User: My target is a PE domain-containing protein from Actinomycetes: MAEELWLDPDRVASGGRDLASAGKQLGTERSGIGGEVASMSSQRPWGNDDIGQTFEKNYRPIEQQVLLAWEKLGLYVEGLGDAVVDTVRAATESDQHAAVQVERTYRKRS

My starting design is a 74-residue minibinder: SSREVALLIRELKKAVLEAMKSANGADSKEEKISIFRSAISYLESAKAGSDNEAIHALIDNFVSIFEELISKLQ

The predicted pose of the binder on its target:
């Protein structure tokens, strides 16, 4: 921590790009990994009887919370990395919030 | 890692949805209950293999759902 008080611009920019790349990778994994399960869920394999409706009532909120947490984490990490790079160029717009229009529950409280 | 957690979450959700698909196609309450109990056993085994608290909470929620479904059939 103290050893990082002098800011080497190249190392700071590299760290920022690594962070942005990690955020993008999380977003990409969400799209790929989440897409398969979302497709299965949209087909309503549980049916429409009483058992299926009971399952859906309990499952849908869980599905939404997991997707939202994942999406917020990916965008937050990506935005942090972009902000580091943009700070070096004095171009940070702090518009990560404006670019995020999806439902999110990336809050540290459950 | 976050990739490992993401893949585990996918595996858990697939197992849950596949159990429901199988149960929907089953002809008897006993068969549905057997499918749900097998799903619970799988989830509990997965829980024992993970020390991630978020994964534990997710598994507990899925187990609770299957327990409720079994109760409705009995």
């Amino acid at each position: 921590m103290a050893e990082e008080l002098w800011l080497d611009p190249d190392r700071v920019a590299s760290g920022g790009r690594d962070l942005a790349s990690a955020g993008k990778q999380l977003g990409t994994e969400r799209s790929g990994i989440g897409g398969e399960v979302a497709s299965m869920s949209s087909q309503r394999p549980w049916g429409n009887d009483d058992i299926g409706q009971t399952f859906e009532k309990n499952y849908r909120p869980i599905e939404q919370q997991v997707l939202l947490a994942w999406e917020k984490l990916g965008l937050y990490v990506e935005g942090l990395g972009d902000a580091v790079v943009d700070t070096v160029r004095a171009a940070t717009e702090s518009d990560q919030h404006a670019a995020v229009q999806v439902e999110r529950t990336y809050r540290k409280r459950s | 890692s976050s990739r490992e957690v993401a893949l585990l979450i996918r595996e858990l959700k697939k197992a849950v949805l596949e159990a429901m698909k199988s149960a929907n196609g089953a002809d008897s309450k006993e068969e549905k209950i057997s499918i749900f109990r097998s799903a619970i056993s799988y989830l509990e085994s997965a829980k024992a293999g993970s020390d991630n608290e978020a994964i534990h909470a997710l598994i507990d929620n899925f187990v609770s759902i299957f327990e409720e479904l079994i109760s409705k059939l009995q």

How does it sit on the target?

Advisor: Binder helix 1 lies along target I33, V37 and M40 and reaches the loop at P45 and W46. Binder helix 3 covers target I51, T54, F55, Y59 and I62, while helix 2 adds F36 against target I51. Every structure and binding outcome here is predicted, and none is measured.

User: Binder L7 rests on target I33, and binder I65 on target F55 and N58. Does L7->F/I65->N improve or worsen binding?

Advisor: It worsens predicted binding. F7 finds no stable partner, while N65 keeps both neighbours and hydrogen-bonds to target N58. A polar amide may suit the target's F55 ring poorly, though this pair alone cannot assign the blame.

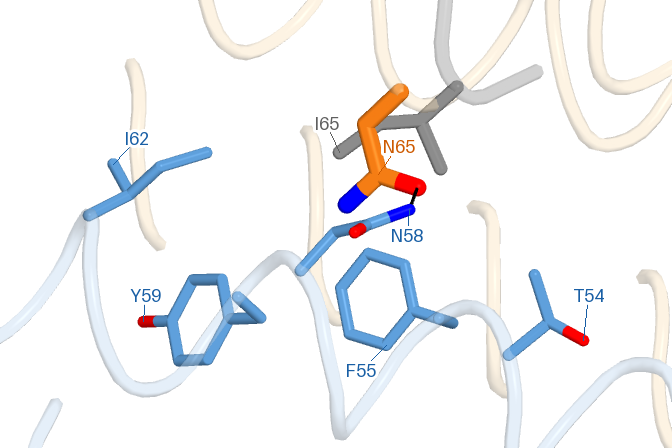
I65->N near target F55 and N58, with the old side chain gray, the new one orange and target residues blue. Dashes in these pictures mark polar contacts in a single prediction; the description keeps to bonds found in a majority of the models.

User: Binder L69 sits against target I51, T54 and F55. Would L69->T hurt the binder's grip?

Advisor: Yes, it is predicted to weaken binding greatly. No reliable pose emerges, so the new contacts are unknown. Threonine is probably too short and polar to cover this largely hydrophobic patch.

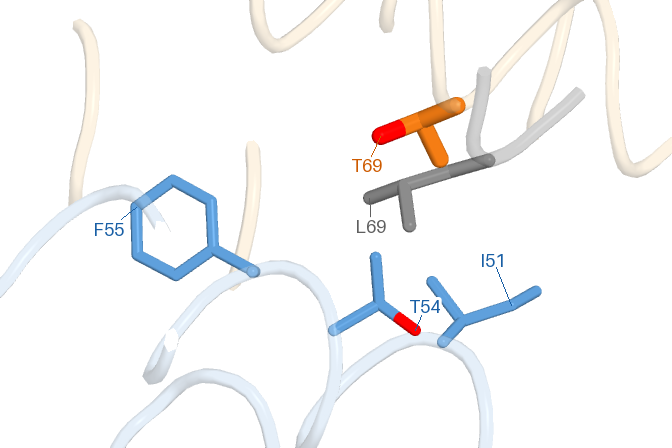
L69->T beside target I51, T54 and F55.

User: Binder K13 touches target V37 and V66. Rate K13->F as a modification.

Advisor: Highly beneficial, by prediction, so this becomes the baseline. F13 keeps both valines and adds target Y59 and E63. An aromatic ring likely suits this mostly nonpolar site better than a charged lysine. Elsewhere, binder I9 gains target W70, while binder R3 and L7 ease off target E29 and I33, and binder K14 loses its salt bridge to target E36.

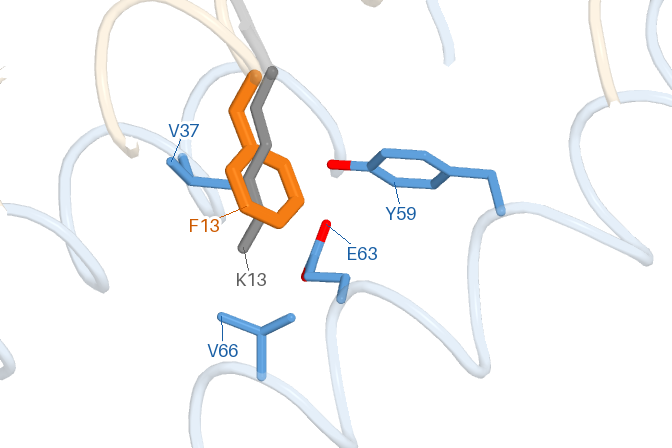
K13->F among target V37, Y59, E63 and V66.

User: Binder L7 now grazes target I33, and binder L73 meets target I51. I need something at least as good as the baseline. Does L7->Y/L73->V clear that bar?

Advisor: Yes, it matches the baseline in predicted binding, though a tie is not carried forward. Y7 also just brushes target I33, and V73 still reaches target I51, so a smaller hydrophobic side chain seems sufficient there.

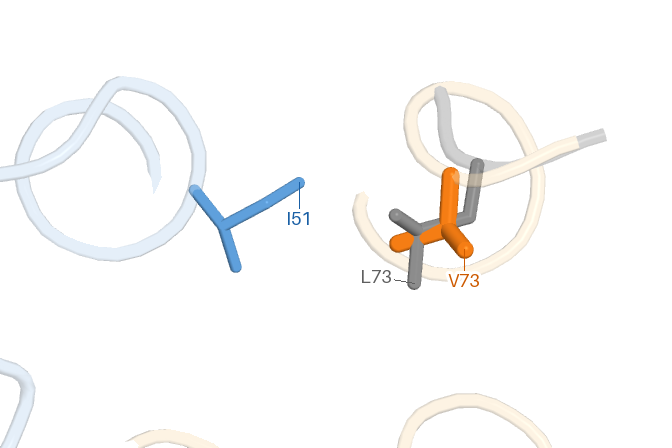
L73->V next to target I51.

User: Binder E68 leans on target T54 and hydrogen-bonds to target N58. What would you anticipate from E68->K?

Advisor: Essentially no change in computed binding. K68 gives up the T54 contact but still bonds to N58, which suggests that the sign of the charge matters little here.

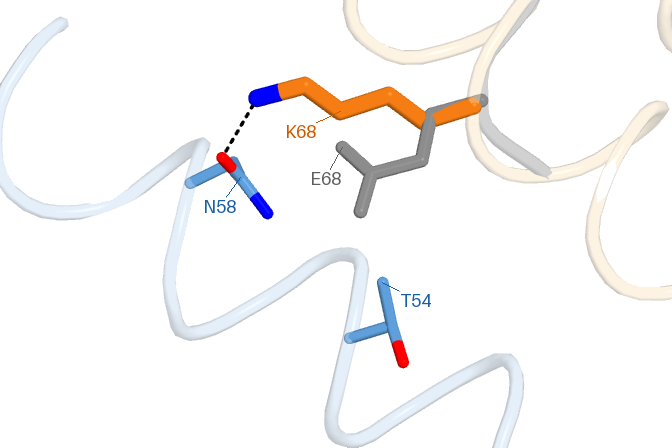
E68->K with target T54 and N58.

User: Binder L58 skims target I62 and V66, while binder I65 contacts target F55, N58 and Y59. Is binding better or worse with L58->M/I65->Y?

Advisor: Neither; the prediction looks neutral. M58 has no lasting contact, and Y65 lies against target N58 and I62, hydrogen-bonding to the N58 backbone. Binder R10 gains packing against target E36, while binder L17 loses target F55. The gains and losses may cancel.

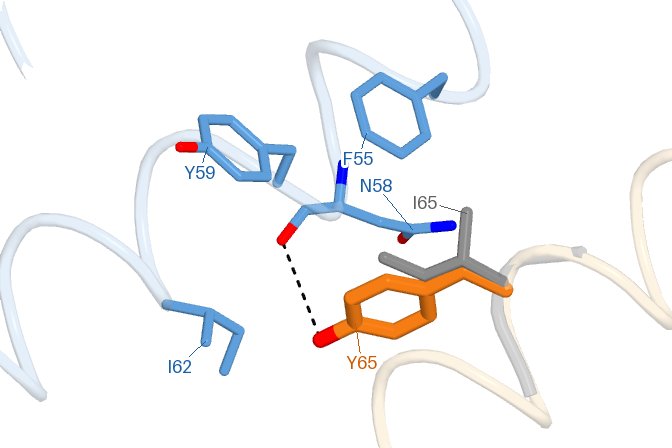
I65->Y among target F55, N58, Y59 and I62.

User: Would L58->Y/E68->H weaken the grip, given binder L58's faint contact with target I62 and V66, and binder E68's hold on target T54 and N58?

Advisor: No, binding is expected to hold steady. Y58 settles against target V66, while H68 loses the hydrogen bond and only brushes target T54. Either these effects offset each other or neither position contributes much.

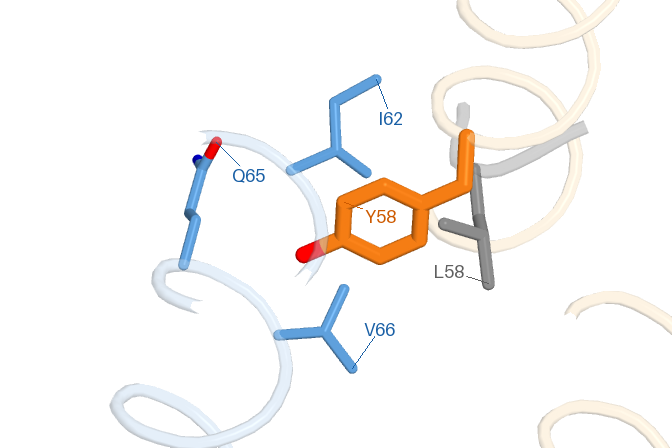
L58->Y near target I62, Q65 and V66.

User: Binder L7 has only its glancing contact with target I33. How do you rate L7->F alone?

Advisor: Most likely neutral, going by the prediction. F7 again has no stable partner. That points to I65->N as the cause of the earlier decline, although the baseline differs between the two comparisons.

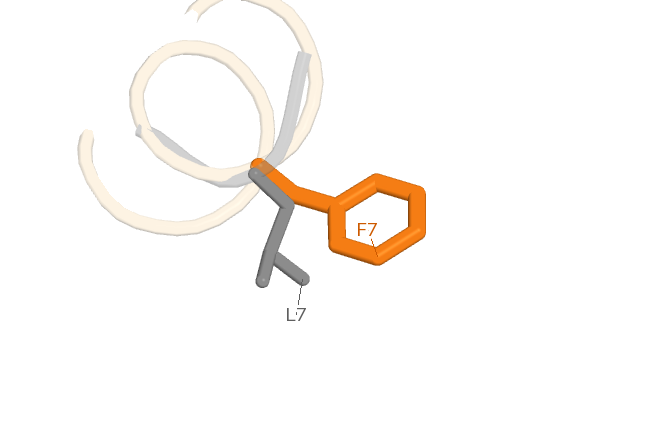
L7->F, with no target residue near enough to draw.

User: Back to binder E68, which touches target T54 and N58. Is E68->R at least as good as the baseline?

Advisor: Yes, it is predicted to match it. Like lysine, R68 keeps the hydrogen bond to target N58 and lets go of T54. This position appears to accept varied polar side chains.

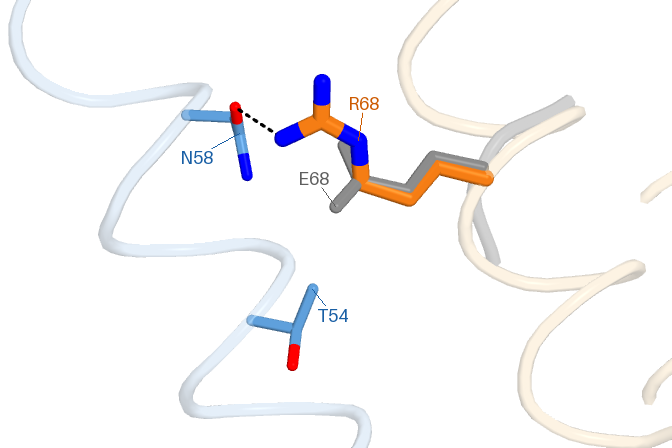
E68->R beside target T54 and N58.

User: Binder A6 nestles against target E29 and W70. What outcome would you expect from A6->Q?

Advisor: About the same modelled binding. Q6 keeps both contacts and hydrogen-bonds to target E29, and binder R3 and K14 form salt bridges with target E29 and E36, respectively. Such polar links may gain little because they replace favourable interactions with water.

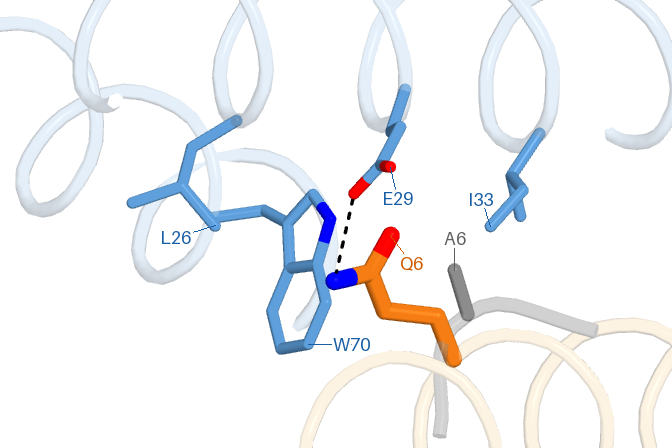
A6->Q among target L26, E29, I33 and W70.

User: Binder K14 lies on target M40, and binder S50, in a loop, has no regular target contact. Can you tell me whether K14->I/S50->T helps or harms binding?

Advisor: It improves predicted binding, and both changes join the baseline. I14 stays on target M40, T50 remains off the interface, and binder R10 gains packing against target E36. Isoleucine plausibly suits the nonpolar methionine better than lysine does, but neither change is tested alone, so the credit belongs to the pair.

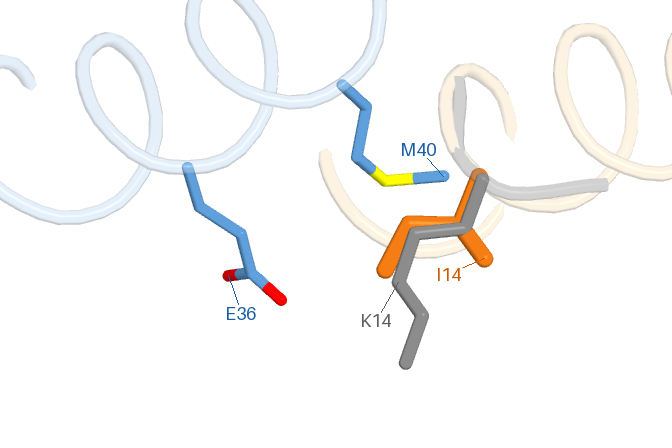
K14->I next to target E36 and M40.

User: Binder S2 just reaches target L26 and E29, while binder L17 is surrounded by target M40, S41, W46, F55 and Y59. Would S2->K/L17->Y hurt the grip?

Advisor: Yes, predicted binding falls sharply. Y17 keeps target M40, S41 and W46 and hydrogen-bonds to the target's V37 backbone, but loses F55 and Y59. K2 has no settled contact, and binder A6 loses target E29. Tyrosine probably fits badly in the leucine's pocket, though S2->K may contribute.

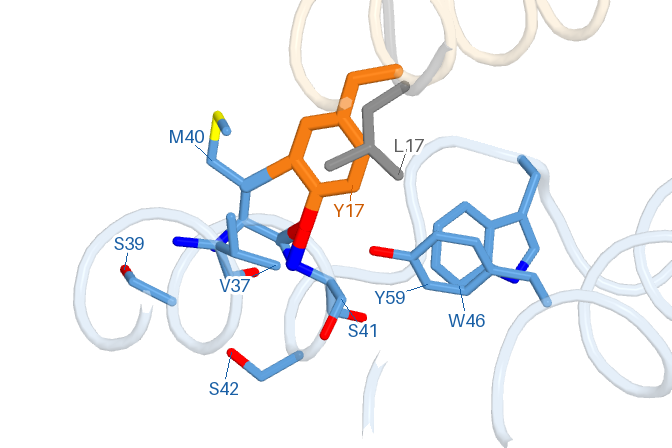
L17->Y near target V37, M40, S41, W46 and Y59, with the old binder laid onto the new pose.

User: Binder K29, in helix 2, makes no consistent contact with the target. Rate K29->D.

Advisor: Most likely neutral for predicted binding. D29 also stays clear of the target. A salt bridge appears between binder K32 and target D49, with no evident benefit.

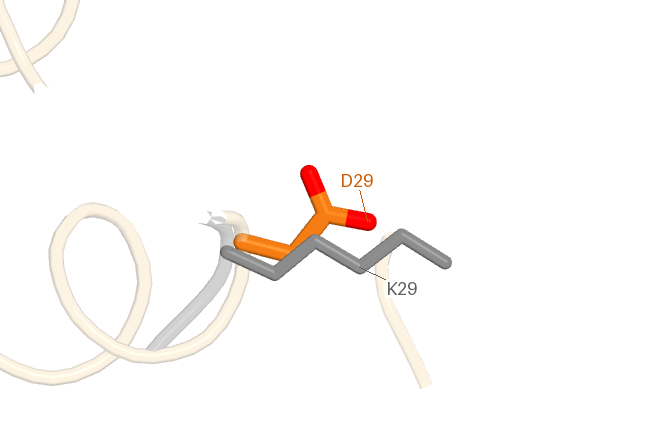
K29->D, with no target residue within drawing distance.

User: Binder S64 lacks a steady partner, and binder E68 meets target T54 and N58. Does S64->A/E68->K measure up to the baseline?

Advisor: Yes, the prediction puts them level. A64 stays off the interface, and here K68 retains both the T54 contact and the N58 hydrogen bond, which likely explains the tie.

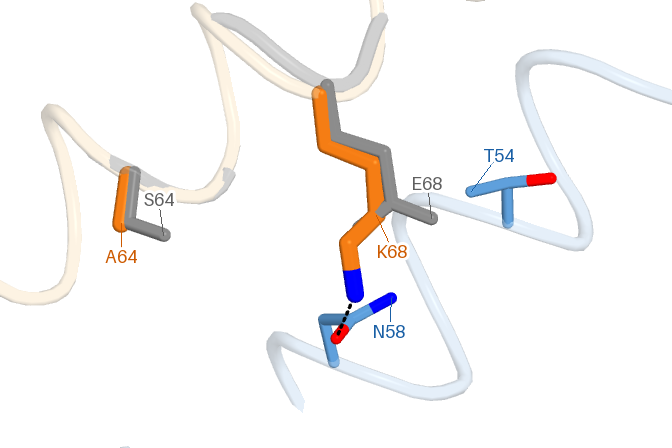
S64->A/E68->K with target T54 and N58.

User: Binder E31, in helix 2, has no persistent target contact. What would you anticipate from E31->D?

Advisor: Essentially no change in expected binding. D31 does not engage the target either, and shortening a side chain there while keeping its charge presumably disturbs little.

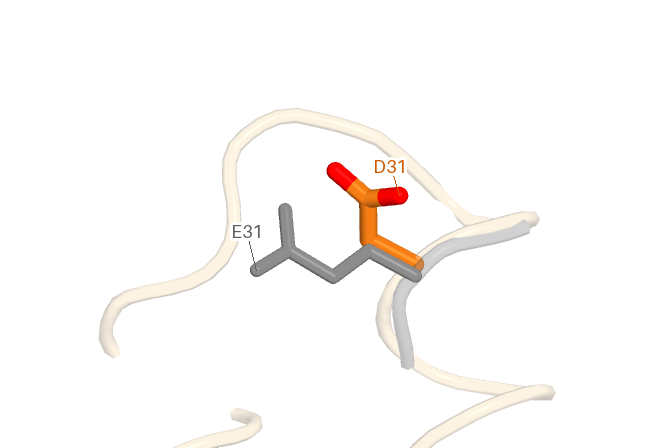
E31->D, with no target residue close enough to show.

User: Binder R10 lies against target I33 and E36, forming a salt bridge with the latter, while binder S71 has no stable contact. Does R10->Y/S71->E improve or worsen binding?

Advisor: It worsens computed binding. Y10 keeps both neighbours but trades the salt bridge for a hydrogen bond to target E36, and E71 finds no partner. Losing the charge pair is the likeliest reason, although S71->E cannot be excluded.

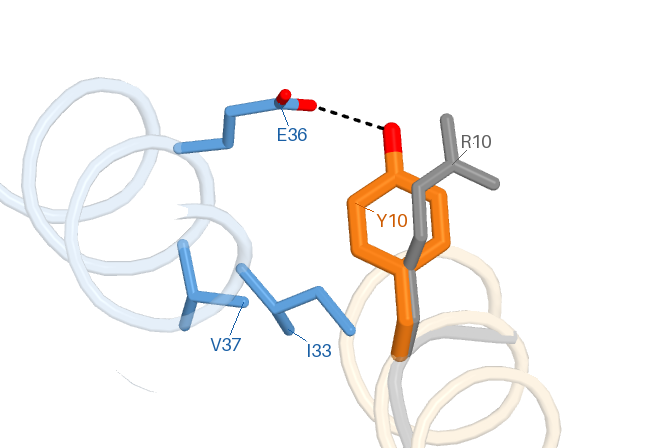
R10->Y beside target I33, E36 and V37.

User: Which design is best overall, and what does this target want from a binder?

Advisor: The best carries K13->F/K14->I/S50->T, with a confidently modelled interface and far better predicted binding than the start: SSREVALLIRELFIAVLEAMKSANGADSKEEKISIFRSAISYLESAKAGTDNEAIHALIDNFVSIFEELISKLQ

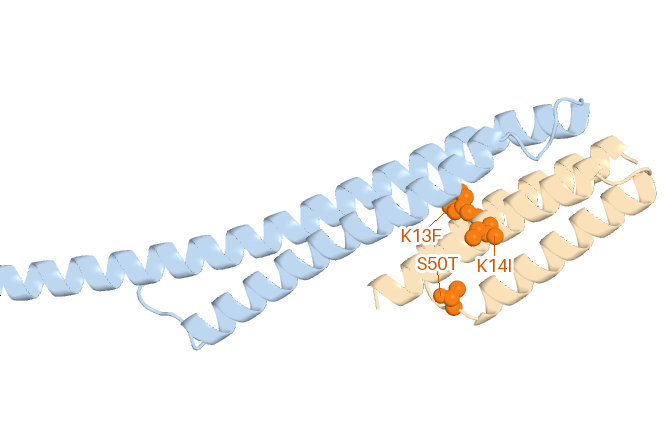
The final complex, with the target pale blue, the binder pale orange and the side chains of K13->F/K14->I/S50->T as orange spheres.

The predictions favor a hydrophobic face built from binder helices 1 and 3. The clearest gain is aromatic F13 against target V37, Y59, E63 and V66. They also favor leucine at binder 69, over target I51, T54 and F55. Paired changes suggest, less firmly, leucine at binder 17 in the pocket by target W46 and F55, a nonpolar residue at binder 14 on target M40, a sizeable hydrophobic or aromatic one at binder 65, and arginine at binder 10 opposite target E36.

They argue against shrinking binder 69 to a polar residue, and probably against asparagine at 65 or tyrosine at 10 or 17. Binder positions 6, 7, 29, 31, 58, 64, 68 and 73 tolerate the changes tried without gaining from them. Added hydrogen bonds and salt bridges bring no clear predicted benefit, so well-fitted nonpolar packing comes first.